# An antibody Fv against copper-exporting P-type ATPase A

The target is bacterial copper-exporting P-type ATPase A, possibly a single domain of it.

Target sequence: MLKLKVEGMTCNHCVMAVKKALSRGPGVERAEVSLERGEALVEGNADPKALIQAVEAEGYRAEVLA

Starting Fv, with each chain numbered sequentially: VH: QVQLVQSGAEVKKPGSSVKVSCKASGGTERLKEVSWVRQAPGQGLEWMGWIFFSDGLTNYAQKFQGRVIITADESSNTAYMELNSLKSEDTAVYYCAKEGKDYSGPSYGGATLPLGIWGQGTMVTVSS VL: DIVLTQTPLSLPVSLGDQASISCRSSQSLLGPNGITYLHWYLQKPGQSPKLLIYKVSNRVSGVPDRFSGSGSGTDFTLKISRVEAEDLGVYFCSQESGGIDYTFGAGTKLELK

All structures and changes in binding described here come from prediction rather than measurement.

## The light and heavy loops around target K20 and R24

Round 1 makes light E96→M in CDR-L3, where the glutamate forms a salt bridge with target R24. Predicted affinity holds about level, so the starting Fv remains the parent sequence, the best design so far. Methionine finds no lasting contact, which suggests that this salt bridge is dispensable.

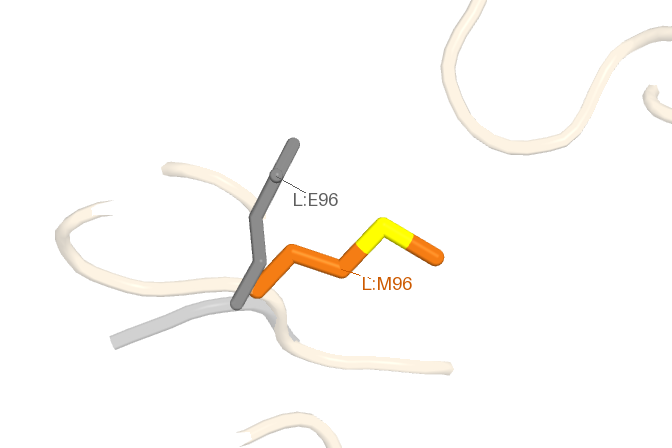
Light E96→M is overlaid on the new pose, with no target residue near enough to draw; close-ups show old side chains gray, new ones orange and target residues blue. In every panel, a dashed line is a polar contact in that particular model; some don't hold up in repeat predictions, and the text doesn't count them.

In round 2, heavy R30→K replaces a CDR-H1 residue with no stable hold on the target. The variant ties in silico and is not kept. Lysine also makes no steady contact, although the pose shifts and target R24 trades light E96 for heavy E33 as its salt-bridge partner.

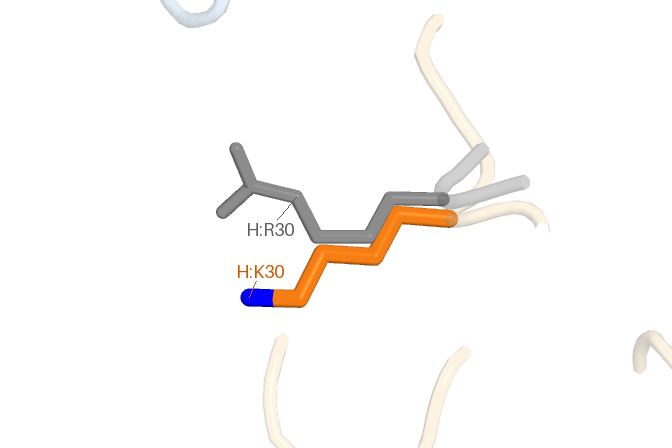
Heavy R30→K is overlaid on the new pose, with no target residue in drawing range.

Round 3 combines heavy E33→Y/L57→I. The CDR-H1 glutamate packs against target K20 and pairs with its charge, while the CDR-H2 leucine rests on target M16. By the score, the variant matches the parent sequence, which stays. Tyrosine keeps the packing without the salt bridge, and isoleucine loses M16. New contacts, including heavy E99 against target R24, may compensate.

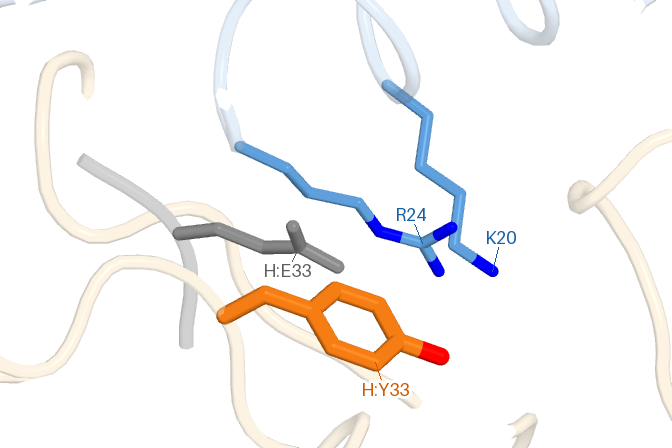
Heavy E33→Y is shown with target K20 and R24.

Round 4 changes the same partner of target K20 alone, with heavy E33→S. Predicted affinity hardly moves, and the mutation is dropped. Serine makes no steady contact, but heavy E99 in CDR-H3 gains a salt bridge to target R24, so one ion pair may stand in for another.

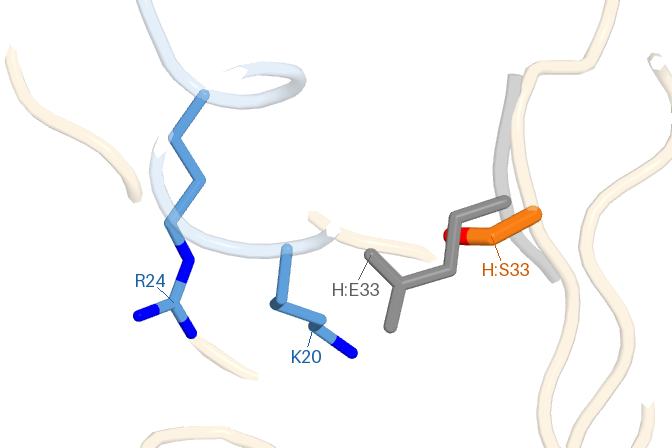
Heavy E33→S is shown with target K20 and R24.

Round 5 tries heavy S54→T in CDR-H2, where serine hydrogen-bonds to target K19 and lies against target R30. The two designs are about even in silico, and serine stays. In a shifted pose, threonine keeps only the R30 contact, implying that the hydrogen bond contributes little.

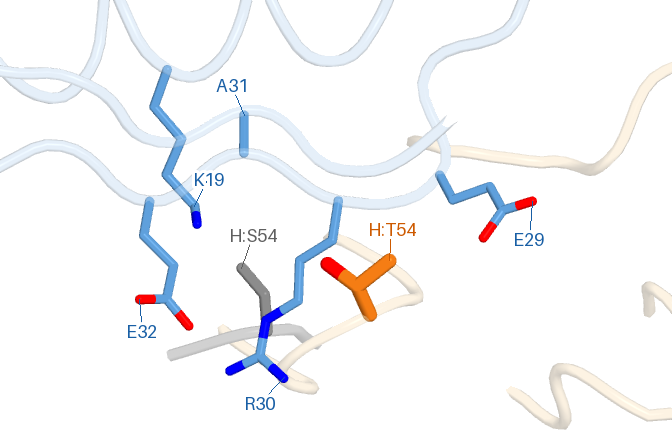
Heavy S54→T is shown with target K19 and E29 through E32.

In round 6, heavy E33→D shortens the acid paired with target K20. Predicted affinity rises, and this variant becomes the parent sequence. Aspartate keeps the salt bridge, heavy E99 now also pairs with K20, and heavy F52 moves from K20 to target S23. The shorter acid probably lets two carboxylates share the lysine, an arrangement that neither tyrosine nor serine supplies.

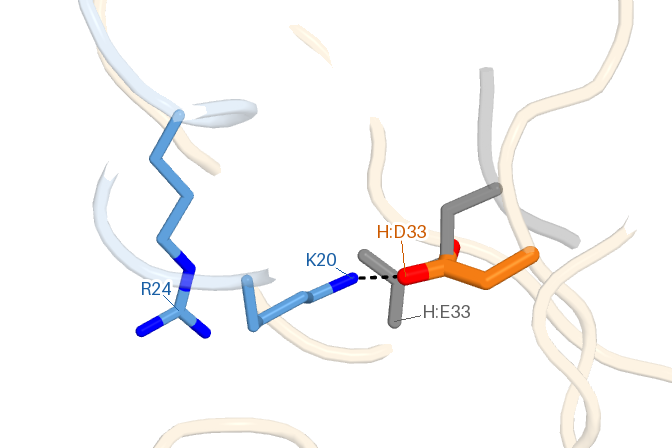
Heavy E33→D is shown with target K20 and R24.

## CDR-L3 and the heavy loops along the target helix

Round 7 introduces light G99→L at a CDR-L3 glycine that only grazes target K20 and R24. The complex is predicted to be about as stable as before, so glycine stays. Leucine packs against target K20, A21, R24 and E58, and its backbone hydrogen-bonds to K20. There is apparently room here, but filling it brings no net gain.

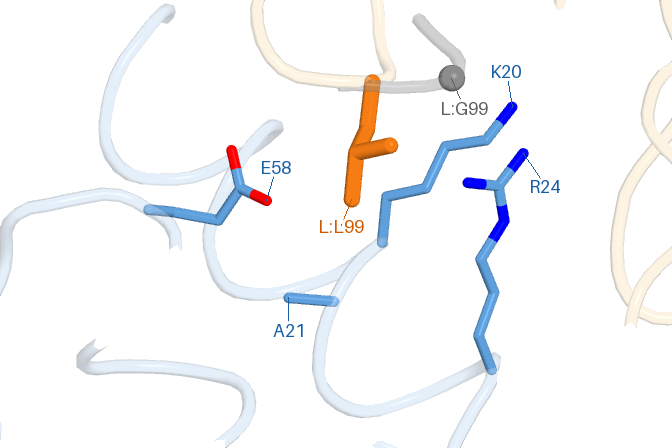
Light G99→L is shown with target K20, A21, R24 and E58.

Round 8 makes heavy F52→K, replacing a CDR-H2 ring that lies against target K19 and S23. Predicted affinity falls sharply, and the mutation is rejected. No reliable pose emerges, but the likely cost is the loss of a flat nonpolar surface and the arrival of a positive charge beside K19.

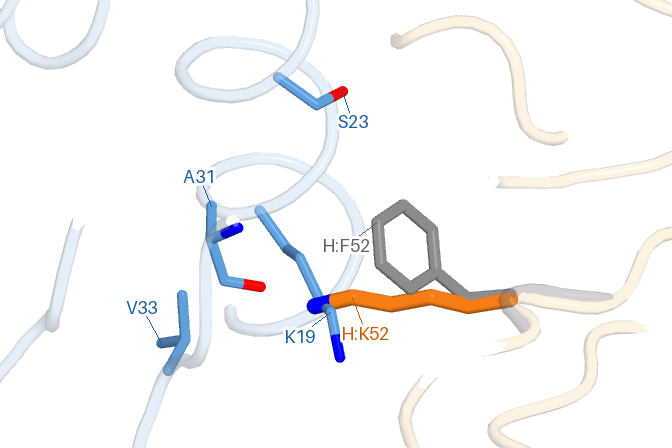
Heavy F52→K is overlaid on the earlier pose with target K19, S23, A31 and V33.

In round 9, light E96→W again removes the salt bridge to target R24. The variant is far inferior by the score and is discarded. Its binding mode is uncertain. Since methionine was tolerated, albeit in the starting Fv, the bulk of the indole is a likelier cause than the missing charge.

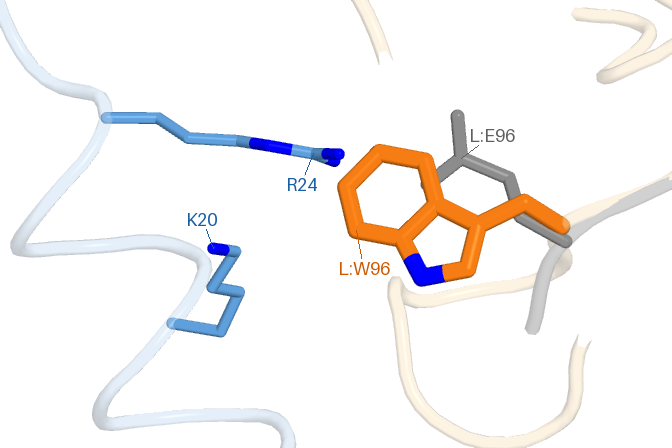
Light E96→W is overlaid on the earlier pose with target K20 and R24.

Round 10 returns to the ring against target K19 and S23 with heavy F52→R. This is predicted to destabilize the complex severely, and phenylalanine stays. The model again settles on no convincing pose. Two cations with similar outcomes suggest that this lysine-flanked surface disfavors positive charge, needs the ring, or both.

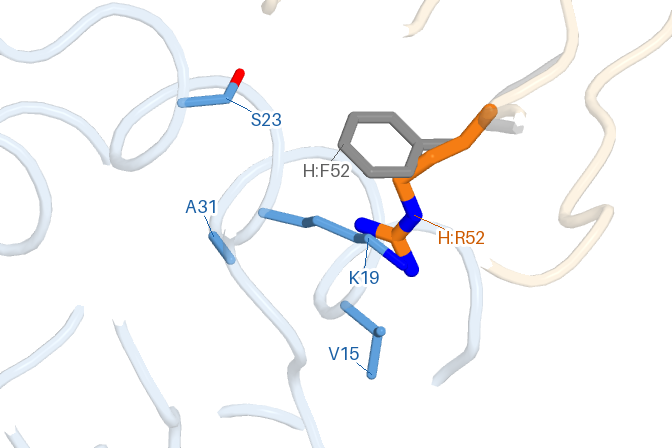
Heavy F52→R is overlaid on the earlier pose with target V15, K19, S23 and A31.

Round 11 tests light E96→Y at the glutamate paired with target R24. It underperforms badly in silico and is set aside. No contacts can be assigned with confidence, but the result fits a position that accepts a flexible chain more readily than a rigid aromatic ring.

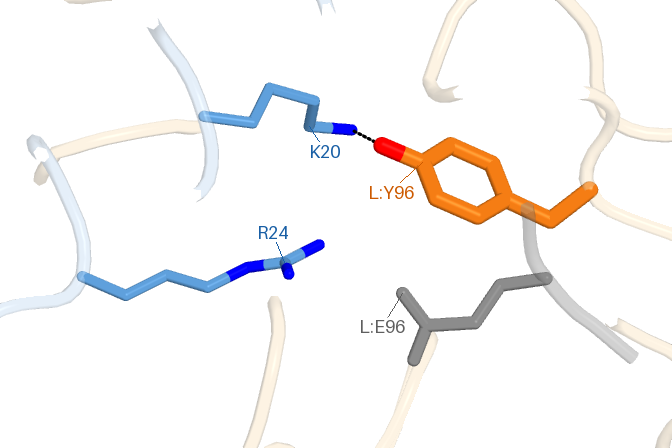
Light E96→Y is shown with target K20 and R24.

In round 12, light G99→D puts an acid where glycine brushes target K20 and R24. Predicted affinity falls, leaving the parent sequence unchanged. The pose is too uncertain to explain why. Nearby positive charges evidently do not guarantee a useful salt bridge, and a short polar group may be costly to shield from water where leucine was tolerated.

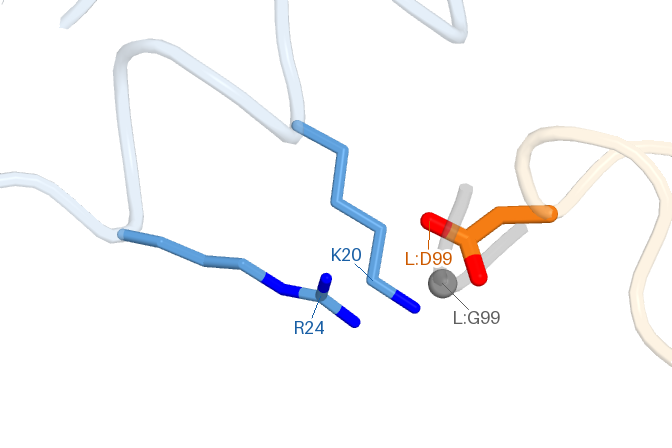
Light G99→D is shown with target K20 and R24.

Round 13 makes heavy E99→I, at the CDR-H3 glutamate that now bridges target K20 and R24 and packs against the latter. The variant is much inferior by the score and is not retained. It yields no dependable pose. Isoleucine can pair with neither charge, so the double salt bridge is probably central to the interface.

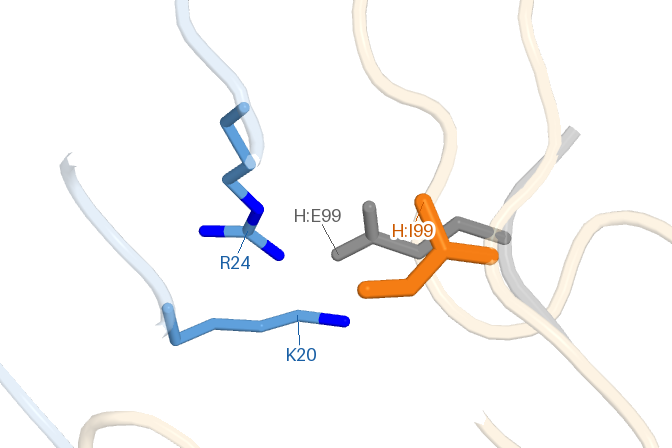
Heavy E99→I is overlaid on the earlier pose with target K20 and R24.

## The target strand and the rim of the site

Round 14 introduces heavy S54→W, replacing the serine that hydrogen-bonds to target K19. The variant outperforms in silico and becomes the parent sequence. Tryptophan spreads across target E29, R30 and A31, and a close approach between two acids, heavy D55 and target E32, disappears. The broad ring probably covers strand surface that serine and threonine are too small to reach.

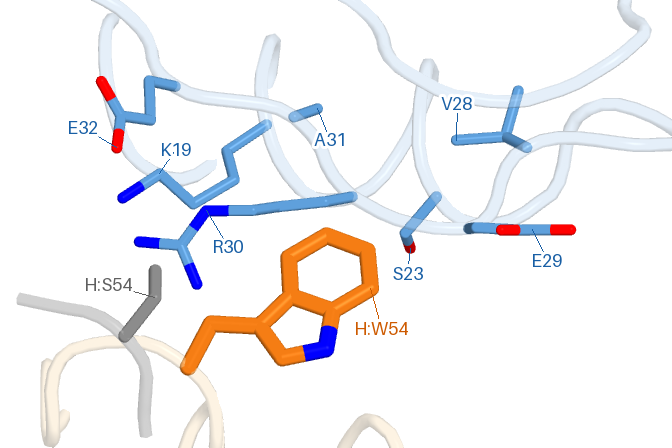
Heavy S54→W is shown with target K19, S23 and V28 through E32.

In round 15, light Y102→R changes a CDR-L3 tyrosine that now only skims target R24. The mutation is predicted to destabilize the complex and is dropped. Arginine sits near target K20, and heavy D55 again approaches target E32. Both pairings put like charges together, making repulsion a plausible cause.

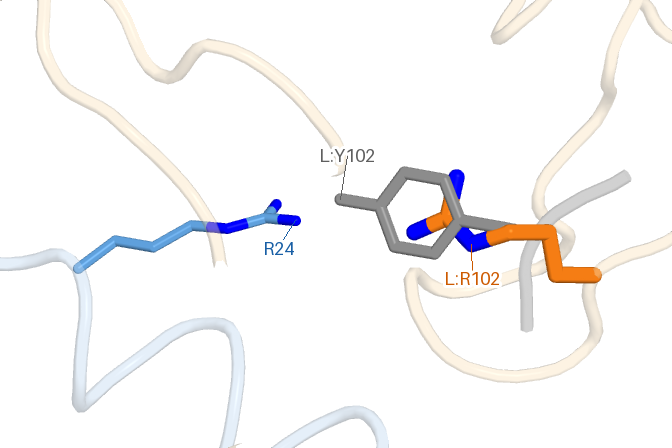
Light Y102→R is shown with target R24.

Round 16 joins heavy L57→E/light Y37→I. The leucine rests on target M16, while the CDR-L1 tyrosine makes glancing contact with target R24, A57 and E58. Predicted affinity rises greatly, and both mutations enter the parent sequence.

Glutamate preserves the M16 packing, hydrogen-bonds to target N12 and forms a salt bridge with target K19. Isoleucine has no steady target contact. Elsewhere, light S97 gains a hydrogen bond to target H13, and light E96 loses its bridge to R24. Glutamate suits its site, with methylenes for the methionine and a carboxylate for the polar neighbors, but neither mutation is tested alone, so the gain belongs to the pair.

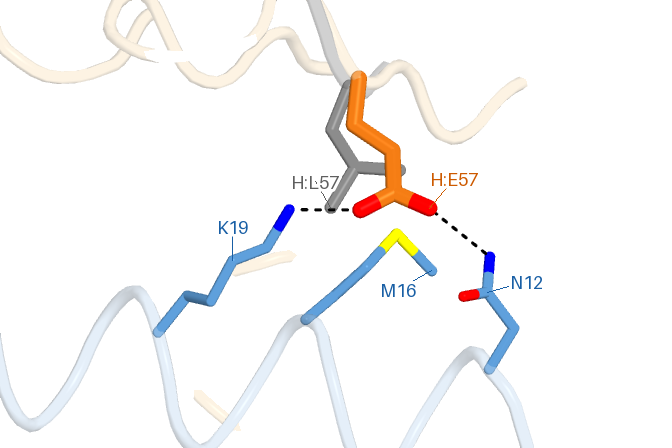
Heavy L57→E is shown with target N12, M16 and K19.

## The CDR-L3 glycines

Round 17 makes light G98→K at a glycine lying loosely against target A17, K20, R24 and E58. It underperforms by a wide margin in silico, and glycine stays. Lysine merely brushes A17, while heavy D33 loses both its packing and its salt bridge with K20. A long cation near this basic patch may disturb the surrounding ion pairs.

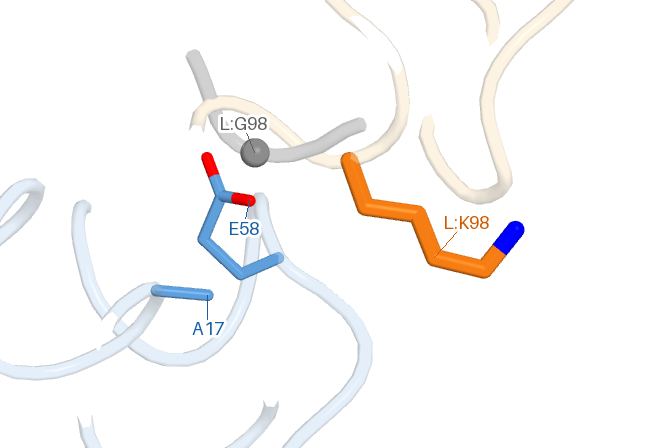
Light G98→K is shown with target A17 and E58.

In round 18, light G99→S alters the neighboring glycine, still in faint contact with target K20 and R24. Predicted affinity falls steeply, and the mutation is rejected. Serine packs against K20 and hydrogen-bonds to it through the backbone, but heavy E57 loses target N12 and heavy N59 loses target M16. These changes do not fully explain so large a drop. Size alone is an unlikely cause, since leucine was tolerated in an earlier parent sequence.

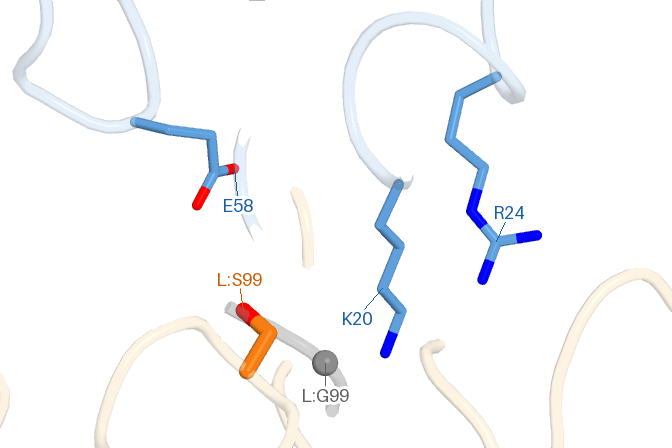
Light G99→S is shown with target K20, R24 and E58.

## The assembled interface

The best design carries heavy E33→D/S54→W/L57→E and light Y37→I. It far outperforms the starting Fv in silico, although its interface is modelled with only moderate confidence.

Final sequence: VH: QVQLVQSGAEVKKPGSSVKVSCKASGGTERLKDVSWVRQAPGQGLEWMGWIFFWDGETNYAQKFQGRVIITADESSNTAYMELNSLKSEDTAVYYCAKEGKDYSGPSYGGATLPLGIWGQGTMVTVSS VL: DIVLTQTPLSLPVSLGDQASISCRSSQSLLGPNGITILHWYLQKPGQSPKLLIYKVSNRVSGVPDRFSGSGSGTDFTLKISRVEAEDLGVYFCSQESGGIDYTFGAGTKLELK

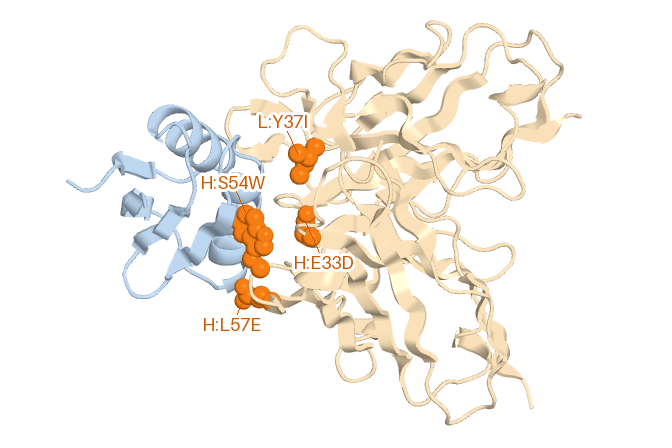
The final complex shows the target in pale blue and the binder in pale orange, with side chains that differ from the start as orange spheres.

## What the target wants from a binder

The predictions favor well-placed acids facing the target's basic helix. Heavy D33 pairs with target K20, where the short acid is preferred, and heavy E99 spans target K20 and R24. Heavy D55 and E57 meet target K19, with E57 favored in combination with light I37. Heavy E74, left untested, pairs with target R30.

They also favor aromatic cover beside these charges: heavy F52 against target K19 and S23, and heavy W54 across target S23 and V28 through A31. Heavy W50 and light I100 add nonpolar contact with target M16, while light S97 and D101 hydrogen-bond to target H13, although none of these four is varied.

The predictions disfavor positive side chains at heavy 52, light 98 and light 102, large aromatics at light 96, and replacing the heavy 99 acid with isoleucine. Light 98 and 99 are best left as glycine, with aspartate and serine both unfavorable at light 99, even though target K20 and R24 lie close by.